The binder covered a mostly helical surface of the phage gp6-like head-tail connector protein from Bacillota, where aromatic and aliphatic side chains lay among polar and charged ones. All structures and binding outcomes described here were computed, and none was measured.

Target sequence: MSEKIVSIVEVREWLRIYDNNTEEDLSIDQILNLLIDNAEIYIKNSVGDWYKSTPEIENKAKLATLVLVNNWYENRDFTSNVEHVSEKIRHTIHSLFQQMRYCYSEVEKNEI

Starting binder sequence: ELIKLRRMEYYLVELLRENLGNMKKEIIRLEKDLAEIRGKKDKSKSDKRREKKIEKRLREIKKLYKEFYEDYKYAMSQYFEVVEEIIEQ

Backbone model:
């Protein structure tokens, strides 16, 4: 299995979820792993298979992953209005994707 | 909650600064190359083709630079309100 773009440790630190050394922690980690996988699919579909191609591109994808996982984790309850995503989150994600596209255009160009 | 939002803006600012810096270096290099080609008395077909490619790339990069600079200013204002206000005065 390919290495995930971020670790459970990194995600827990981002979310401020500190361990209780219990079965609840295992259940949380299962949810977080699914959200990380979903974020990578989301990024791949939005920019392309190259989203980990260089350290600069990957660093932007890592932040995008953390932001997306946090958004989905905070809205994981089905009674909330999950369609609401703050403009700042959308702005951040869009900016990161555009930055990744620029960085990749630098990788592709050989003639200038 | 506020801590999470400021952390996102902090990292976004750092990534934008790096990206803008790289773009500025590319713009400076391309403008130098363009000036050299435009200064030639007898341009080859290769020179004319490269000139057009440089002009196109500069238009694309400058448009993106402007967009990213606005993103940078917005993120900075959210994280460093005091700093941004001082700079503007």

The binder, a miniprotein of 89 residues, met this surface with two helices. Helix 1 ran from the target's Trp14 past its Leu63 and Leu96 to its Tyr102, while helix 2 lay along the target's stretch from His91 to Ile112. Each mutant was made from, and compared with, the best design so far, called the incumbent.

## Mutant 1: p.Arg7Ile

Predicted affinity for the target after p.Arg7Ile was greatly reduced. In binder helix 1, Arg7 had rested against target Trp14 and hydrogen-bonded to its backbone, despite the like charge of target Arg16 nearby. The mutant could not be placed with confidence. Isoleucine is short, branched and unable to donate a side-chain hydrogen bond, so it probably could not reproduce that arrangement.

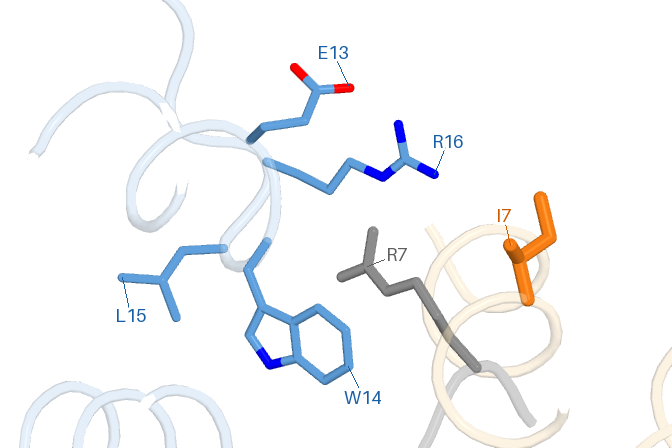
The p.Arg7Ile mutant laid onto the incumbent's pose, with the old side chain gray, the new one orange, and target Glu13, Trp14, Leu15 and Arg16 blue. In every panel, a dashed line is a polar contact in that particular model; the text follows the consensus of the predictions, so the two can differ.

## Mutant 2: p.Met23Ala + p.Asp71Pro

The pair p.Met23Ala + p.Asp71Pro was predicted to strongly disfavor complex formation. Binder Met23, in helix 1, had touched target Tyr102, and binder Asp71, in helix 2, had hydrogen-bonded to target His91 and Ser95. No reliable pose emerged. Alanine offers less packing surface, and proline both lacks the carboxylate and tends to break helices, so either edit could have been responsible.

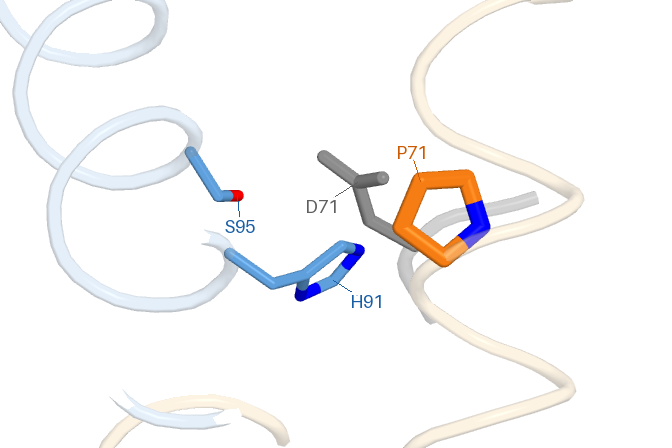
The p.Asp71Pro edit laid onto the incumbent's pose, beside target His91 and Ser95.

## Mutant 3: p.Leu12Tyr + p.Leu15Asn

Next came p.Leu12Tyr + p.Leu15Asn, and the predicted call was much weaker binding. In binder helix 1, Tyr12 kept the leucine's contacts with target Thr92 and Leu96 and added a hydrogen bond to target Ser95. Binder Asn15 hydrogen-bonded to target Lys60 but gave up packing against that residue and target Leu63. Binder Met8 shifted from target Lys88 and Thr92 toward target Trp14, and binder Arg7 lost its bond to the target backbone. The new hydrogen bonds apparently did not repay the disturbed packing, though neither edit was tested alone.

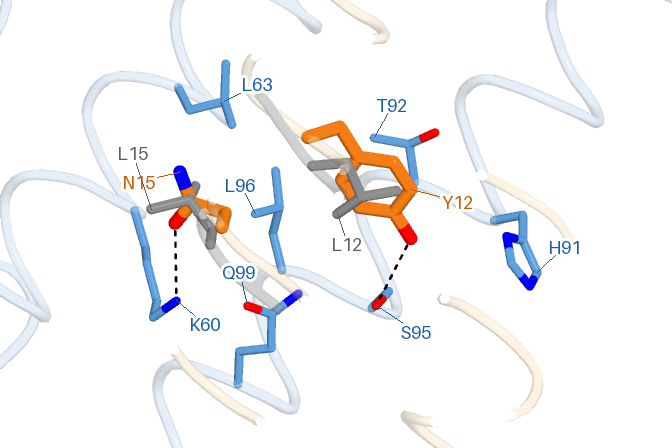
The p.Leu12Tyr + p.Leu15Asn edits among target Lys60, Leu63, Thr92, Ser95 and Leu96.

## Mutant 4: p.Met23Phe

Once the binder acquired p.Met23Phe, the complex was expected to be far less stable. The helix 1 methionine had lain against target Tyr102, and its replacement left the binding geometry uncertain. An aromatic neighbor does not guarantee useful stacking: a rigid ring may have fitted poorly where a flexible chain could adapt.

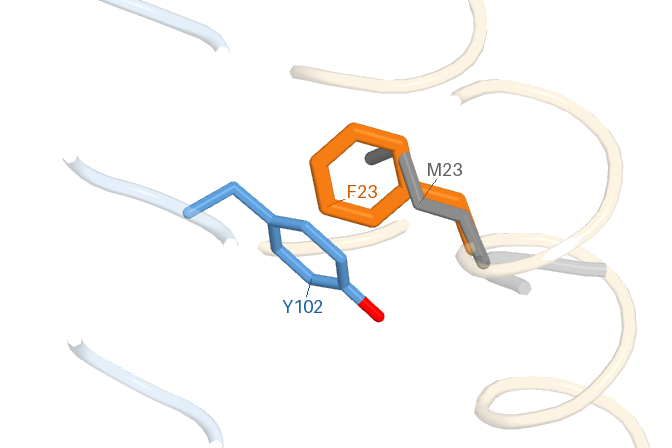
The p.Met23Phe mutant superimposed on the incumbent's pose, next to target Tyr102.

## Mutant 5: p.Leu15Met + p.Glu26Lys

Modelled affinity after p.Leu15Met + p.Glu26Lys fell sharply. In binder helix 1, Leu15 had nestled against target Lys60 and Leu63, while Glu26 had hydrogen-bonded to target Tyr102 and formed a salt bridge with target Lys109. Without a trustworthy pose, both the altered hydrophobic shape and the charge reversal remained possible causes.

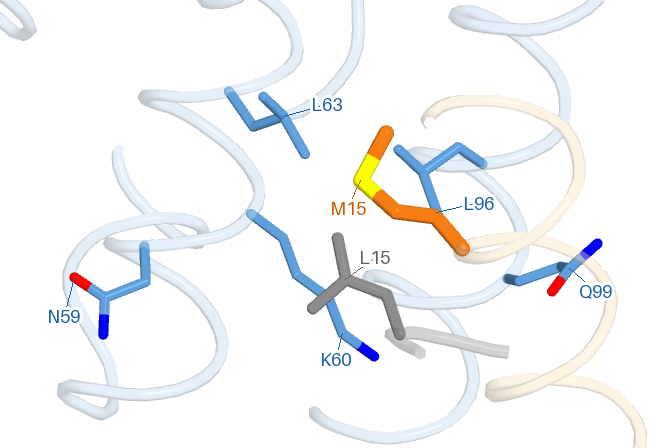
The p.Leu15Met edit with target Asn59, Lys60, Leu63, Leu96 and Gln99.

## Mutant 6: p.Leu5Glu

By prediction, p.Leu5Glu likely favored complex formation, and this mutant became the incumbent. The position lay at the interface's edge in binder helix 1, where leucine had grazed target Lys88 and glutamate now only brushed target Arg16. Binder Lys4 gained a backbone hydrogen bond to that arginine, while binder Glu26 lost its salt bridge to target Lys109. An acid may have suited this positively charged rim better than a hydrophobic group, but the direct contacts explained little.

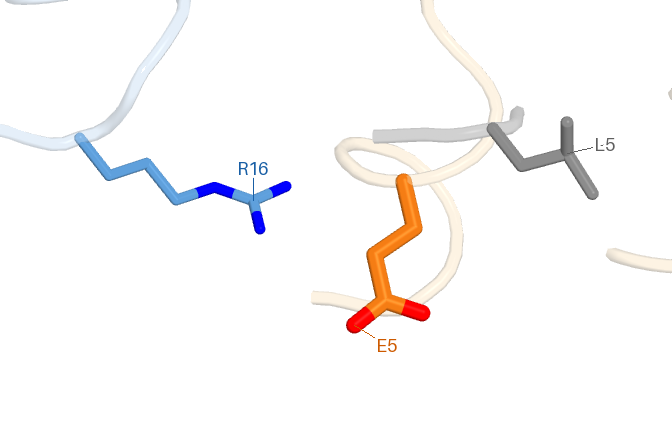
The p.Leu5Glu edit near target Arg16, with the old binder laid onto the new pose.

## Mutant 7: p.Arg50Thr + p.Phe68Ser

For p.Arg50Thr + p.Phe68Ser, the computed verdict was a large loss of binding. In binder helix 2, Arg50 had scarcely reached target Ile112, whereas Phe68 had pressed against target Gln98, Gln99 and Tyr102. The mutant found no dependable placement. Removal of the broad ring seemed the likelier cause, although the paired edits left that unproven.

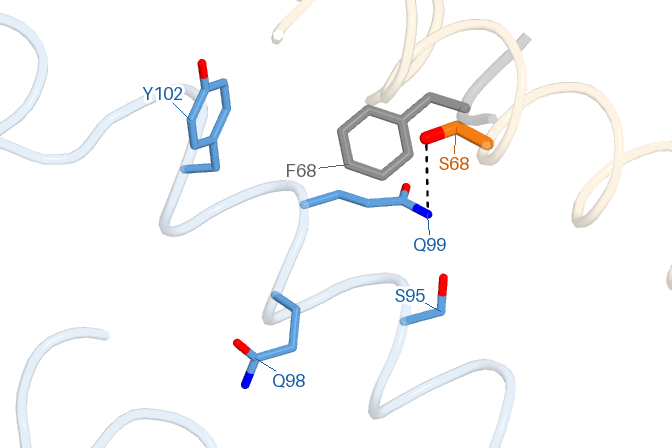
The p.Phe68Ser edit facing target Ser95, Gln98, Gln99 and Tyr102.

## Mutant 8: p.Arg57Glu

With p.Arg57Glu in the binder, the modelled complex was much less stable. Arg57, in binder helix 2, had hydrogen-bonded to target Ser105 and lain against target Lys109 despite their like charges. Glutamate might look like a natural partner for that lysine, yet no convincing pose resulted. It probably lacked arginine's reach and hydrogen-bond donors, and target Glu106 may have repelled it.

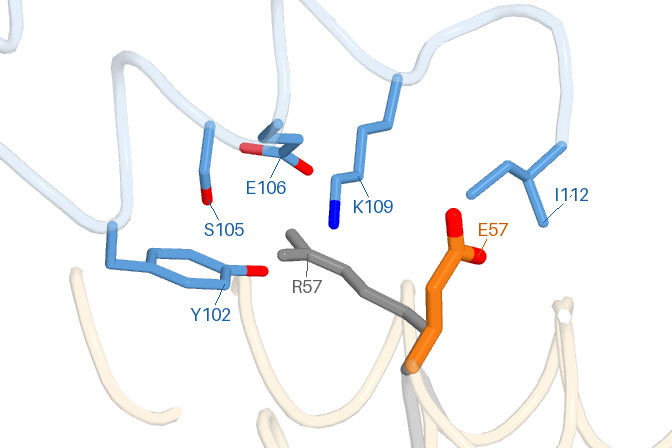
The p.Arg57Glu mutant laid onto the incumbent's pose, near target Ser105, Glu106 and Lys109.

## Mutant 9: p.Leu16Asn + p.Ser46Lys

Computed affinity after p.Leu16Asn + p.Ser46Lys dropped steeply. Binder Leu16, in helix 1, had packed against target Gln99, while binder Ser46, in helix 2, had no consistent partner. The new contacts could not be assigned reliably. Putting a polar amide into the hydrophobic face of helix 1 was the more plausible cause, but the lysine could not be excluded.

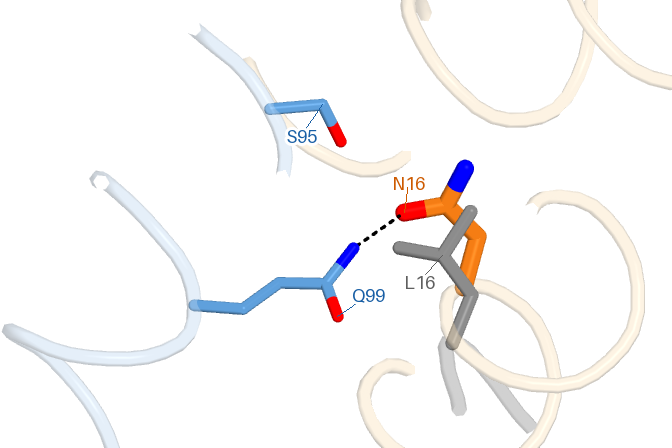
The p.Leu16Asn edit beside target Ser95 and Gln99.

## Mutant 10: p.Arg29Pro

In the prediction, p.Arg29Pro left complex formation about unchanged, and the edit was not carried forward. Arg29, in binder helix 1, had hydrogen-bonded to the backbone of target Ile112. Proline made no lasting contact, but binder Glu26 regained its salt bridge with target Lys109. That exchange, or the peripheral location, may explain why a usually disruptive residue was tolerated.

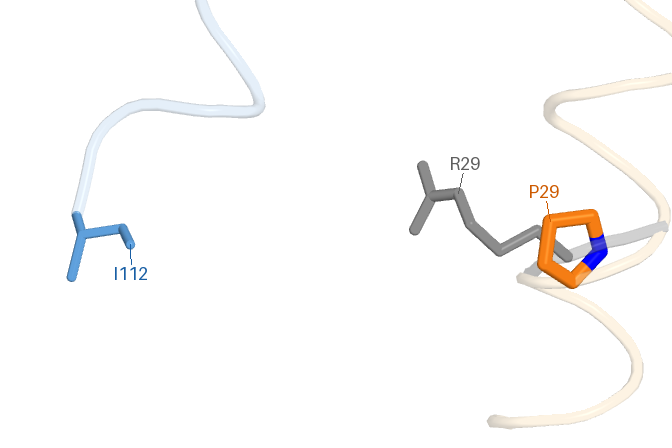
The p.Arg29Pro edit near target Ile112.

## Mutant 11: p.Glu26Asp

When p.Glu26Asp was examined, the predicted call was essentially no effect on binding, so the incumbent stayed. The shorter acid in binder helix 1 preserved the hydrogen bond to target Tyr102 and still sat near the like charge of target Glu106. Binder Arg57 gained a salt bridge with that glutamate, without evident net benefit.

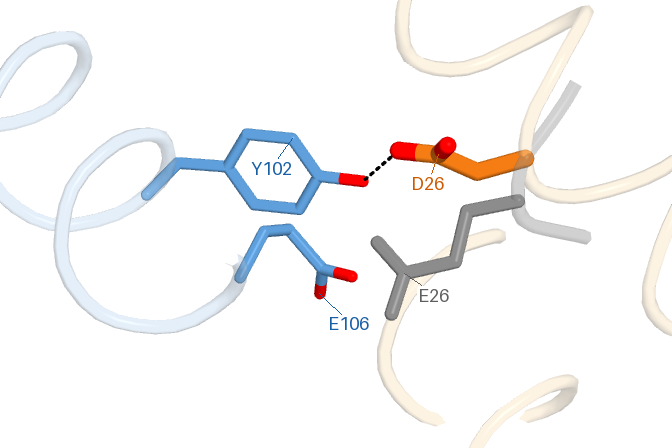
The p.Glu26Asp edit with target Tyr102 and Glu106.

## Mutant 12: p.Glu5Gln + p.Arg57Glu

A binder carrying p.Glu5Gln + p.Arg57Glu was expected to form a far less stable complex. The helix 1 edit neutralized the acid near target Arg16, and the helix 2 edit again removed the arginine that had engaged target Ser105 and Lys109. The pose was unresolved. Since p.Arg57Glu alone had caused a large predicted loss, little could be learned about glutamine at binder position 5.

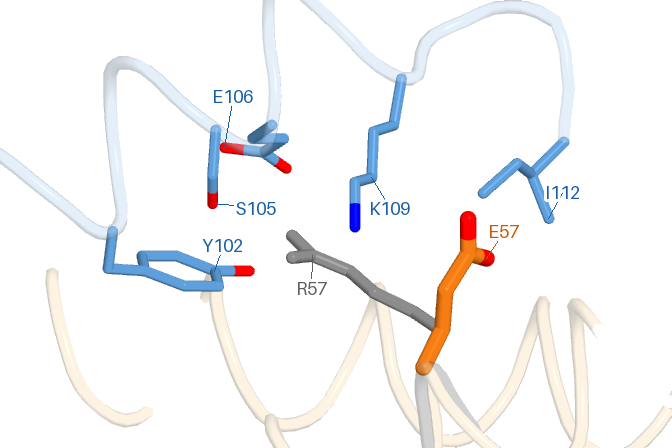
The p.Arg57Glu edit superimposed on the incumbent's pose, with target Tyr102, Ser105, Glu106, Lys109 and Ile112.

## Mutant 13: p.Glu18Asp + p.Phe68Asp

Affinity after p.Glu18Asp + p.Phe68Asp was predicted to be much lower. Binder Glu18, in helix 1, had sat near target Glu56, and aspartate retained that like charge. In helix 2, a small acid replaced the ring that had covered target Gln98, Gln99 and Tyr102. No credible arrangement was found. As with serine, lost packing at binder position 68 was a reasonable inference, though again not isolated.

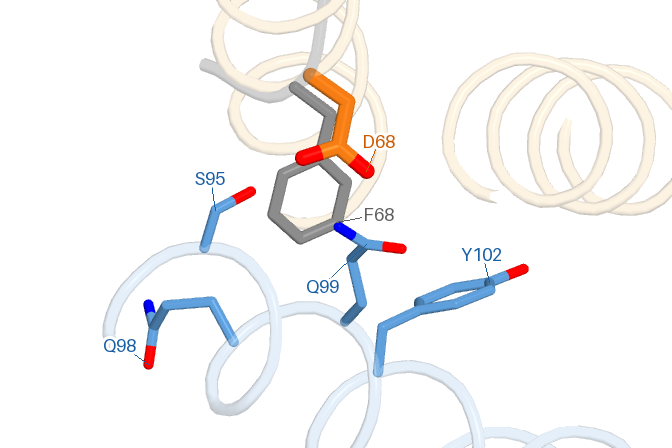
The p.Phe68Asp edit laid onto the incumbent's pose, opposite target Gln98, Gln99 and Tyr102.

## Mutant 14: p.Asn22Arg

The edit p.Asn22Arg was computed to disfavor complex formation heavily. Asn22, in binder helix 1, had hydrogen-bonded to target Glu56. Arginine could in principle pair with that acid, but the mutant's placement remained doubtful. The long side chain may have been crowded, or repelled by target Lys60.

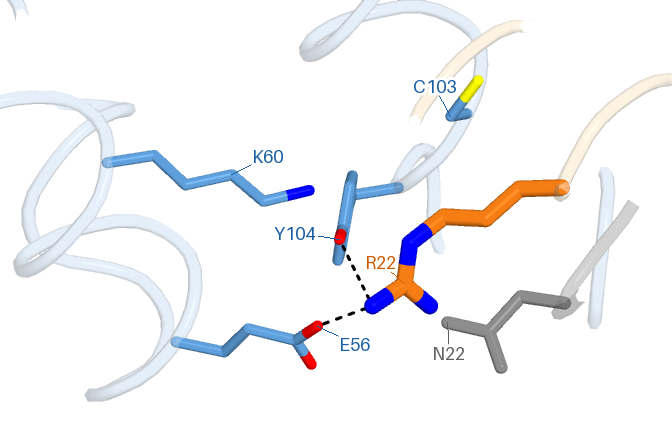
The p.Asn22Arg edit among target Glu56, Lys60, Cys103 and Tyr104.

## Mutant 15: p.Glu1Ser + p.Glu9Leu

For p.Glu1Ser + p.Glu9Leu, the predicted call was enhanced binding, and both edits joined the incumbent. Binder position 1, in a loop, had no steady partner before or after. In helix 1, Leu9 gave up the glutamate's salt bridge to target Lys88 and made no regular contact itself.

Elsewhere, binder Lys4 traded its backbone bond with target Arg16 for hydrogen bonds to target Asn70 and the backbone of target Leu15, against which it also packed. Binder Met8 lost contact with target Lys88, and binder Glu26 lost its bond to target Tyr102. The gain may have come indirectly, through the reseated lysine, and neither edit could be credited alone.

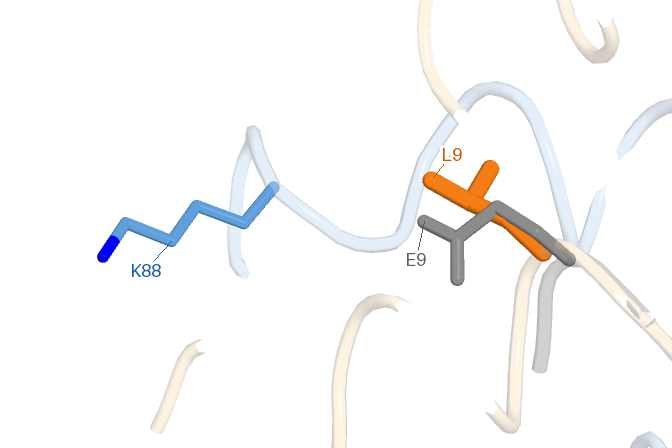
The p.Glu9Leu edit near target Lys88.

## Mutant 16: p.Arg57Tyr + p.Tyr74Trp

After the binder acquired p.Arg57Tyr + p.Tyr74Trp, the complex was predicted to be much less stable. In binder helix 2, Trp74 still lay against target His91. Binder Tyr57 kept the packing against target Lys109 and Ile112, but lost the hydrogen bond to target Ser105 and the salt bridge to target Glu106. Binder Asn19 and Asn22 also lost their respective contacts with target Gln99 and Glu56. Packing alone apparently could not replace arginine's polar interactions, although the bulkier tryptophan may have contributed.

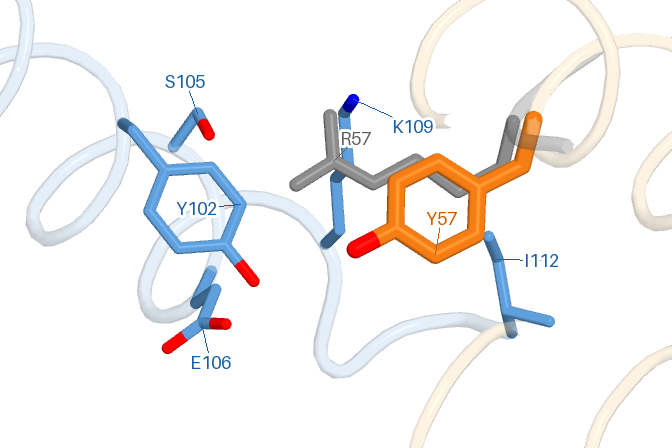
The p.Arg57Tyr edit with target Ser105, Glu106, Lys109 and Ile112.

## The overall best and the target's preferences

The best design was mutant 15, carrying p.Glu1Ser + p.Leu5Glu + p.Glu9Leu. Its interface was modelled with confidence, and its predicted binding was far better than that of the start.

Final binder sequence: SLIKERRMLYYLVELLRENLGNMKKEIIRLEKDLAEIRGKKDKSKSDKRREKKIEKRLREIKKLYKEFYEDYKYAMSQYFEVVEEIIEQ

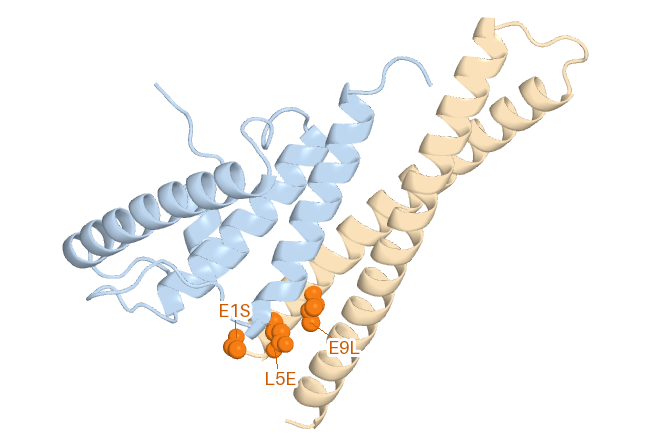
The whole final complex, with the target pale blue, the binder pale orange, and side chains that differ from the start as orange spheres.

The predictions favored keeping the central contacts and adjusting the binder's N-terminal rim, with glutamate at position 5 and the Ser1 and Leu9 pair. On helix 1, binder Met8, Tyr11, Leu12, Leu15 and Leu16 supplied a hydrophobic face for target Trp14, Leu63, Val67, Thr92, Leu96 and Gln99. Around target Tyr102, the favored designs kept a flexible methionine at binder position 23 and a phenyl ring at 68.

Among the binder's polar residues, single edits supported a long Arg7 against target Trp14, a compact Asn22 beside target Glu56, and a positive, hydrogen-bonding Arg57 at target Ser105 and Glu106. Binder Lys4, Asp71 and Tyr74 also carried contacts, though none was tested alone. Binder positions 26 and 29 tolerated aspartate and proline, respectively.

The predictions argued against a rigid ring at binder position 23 and, less directly, against small polar replacements for the packed leucines or Phe68 and against proline at 71. They also disfavored an acid at binder position 57 and an arginine at 22, charges that complemented one target neighbor while facing a like charge on another.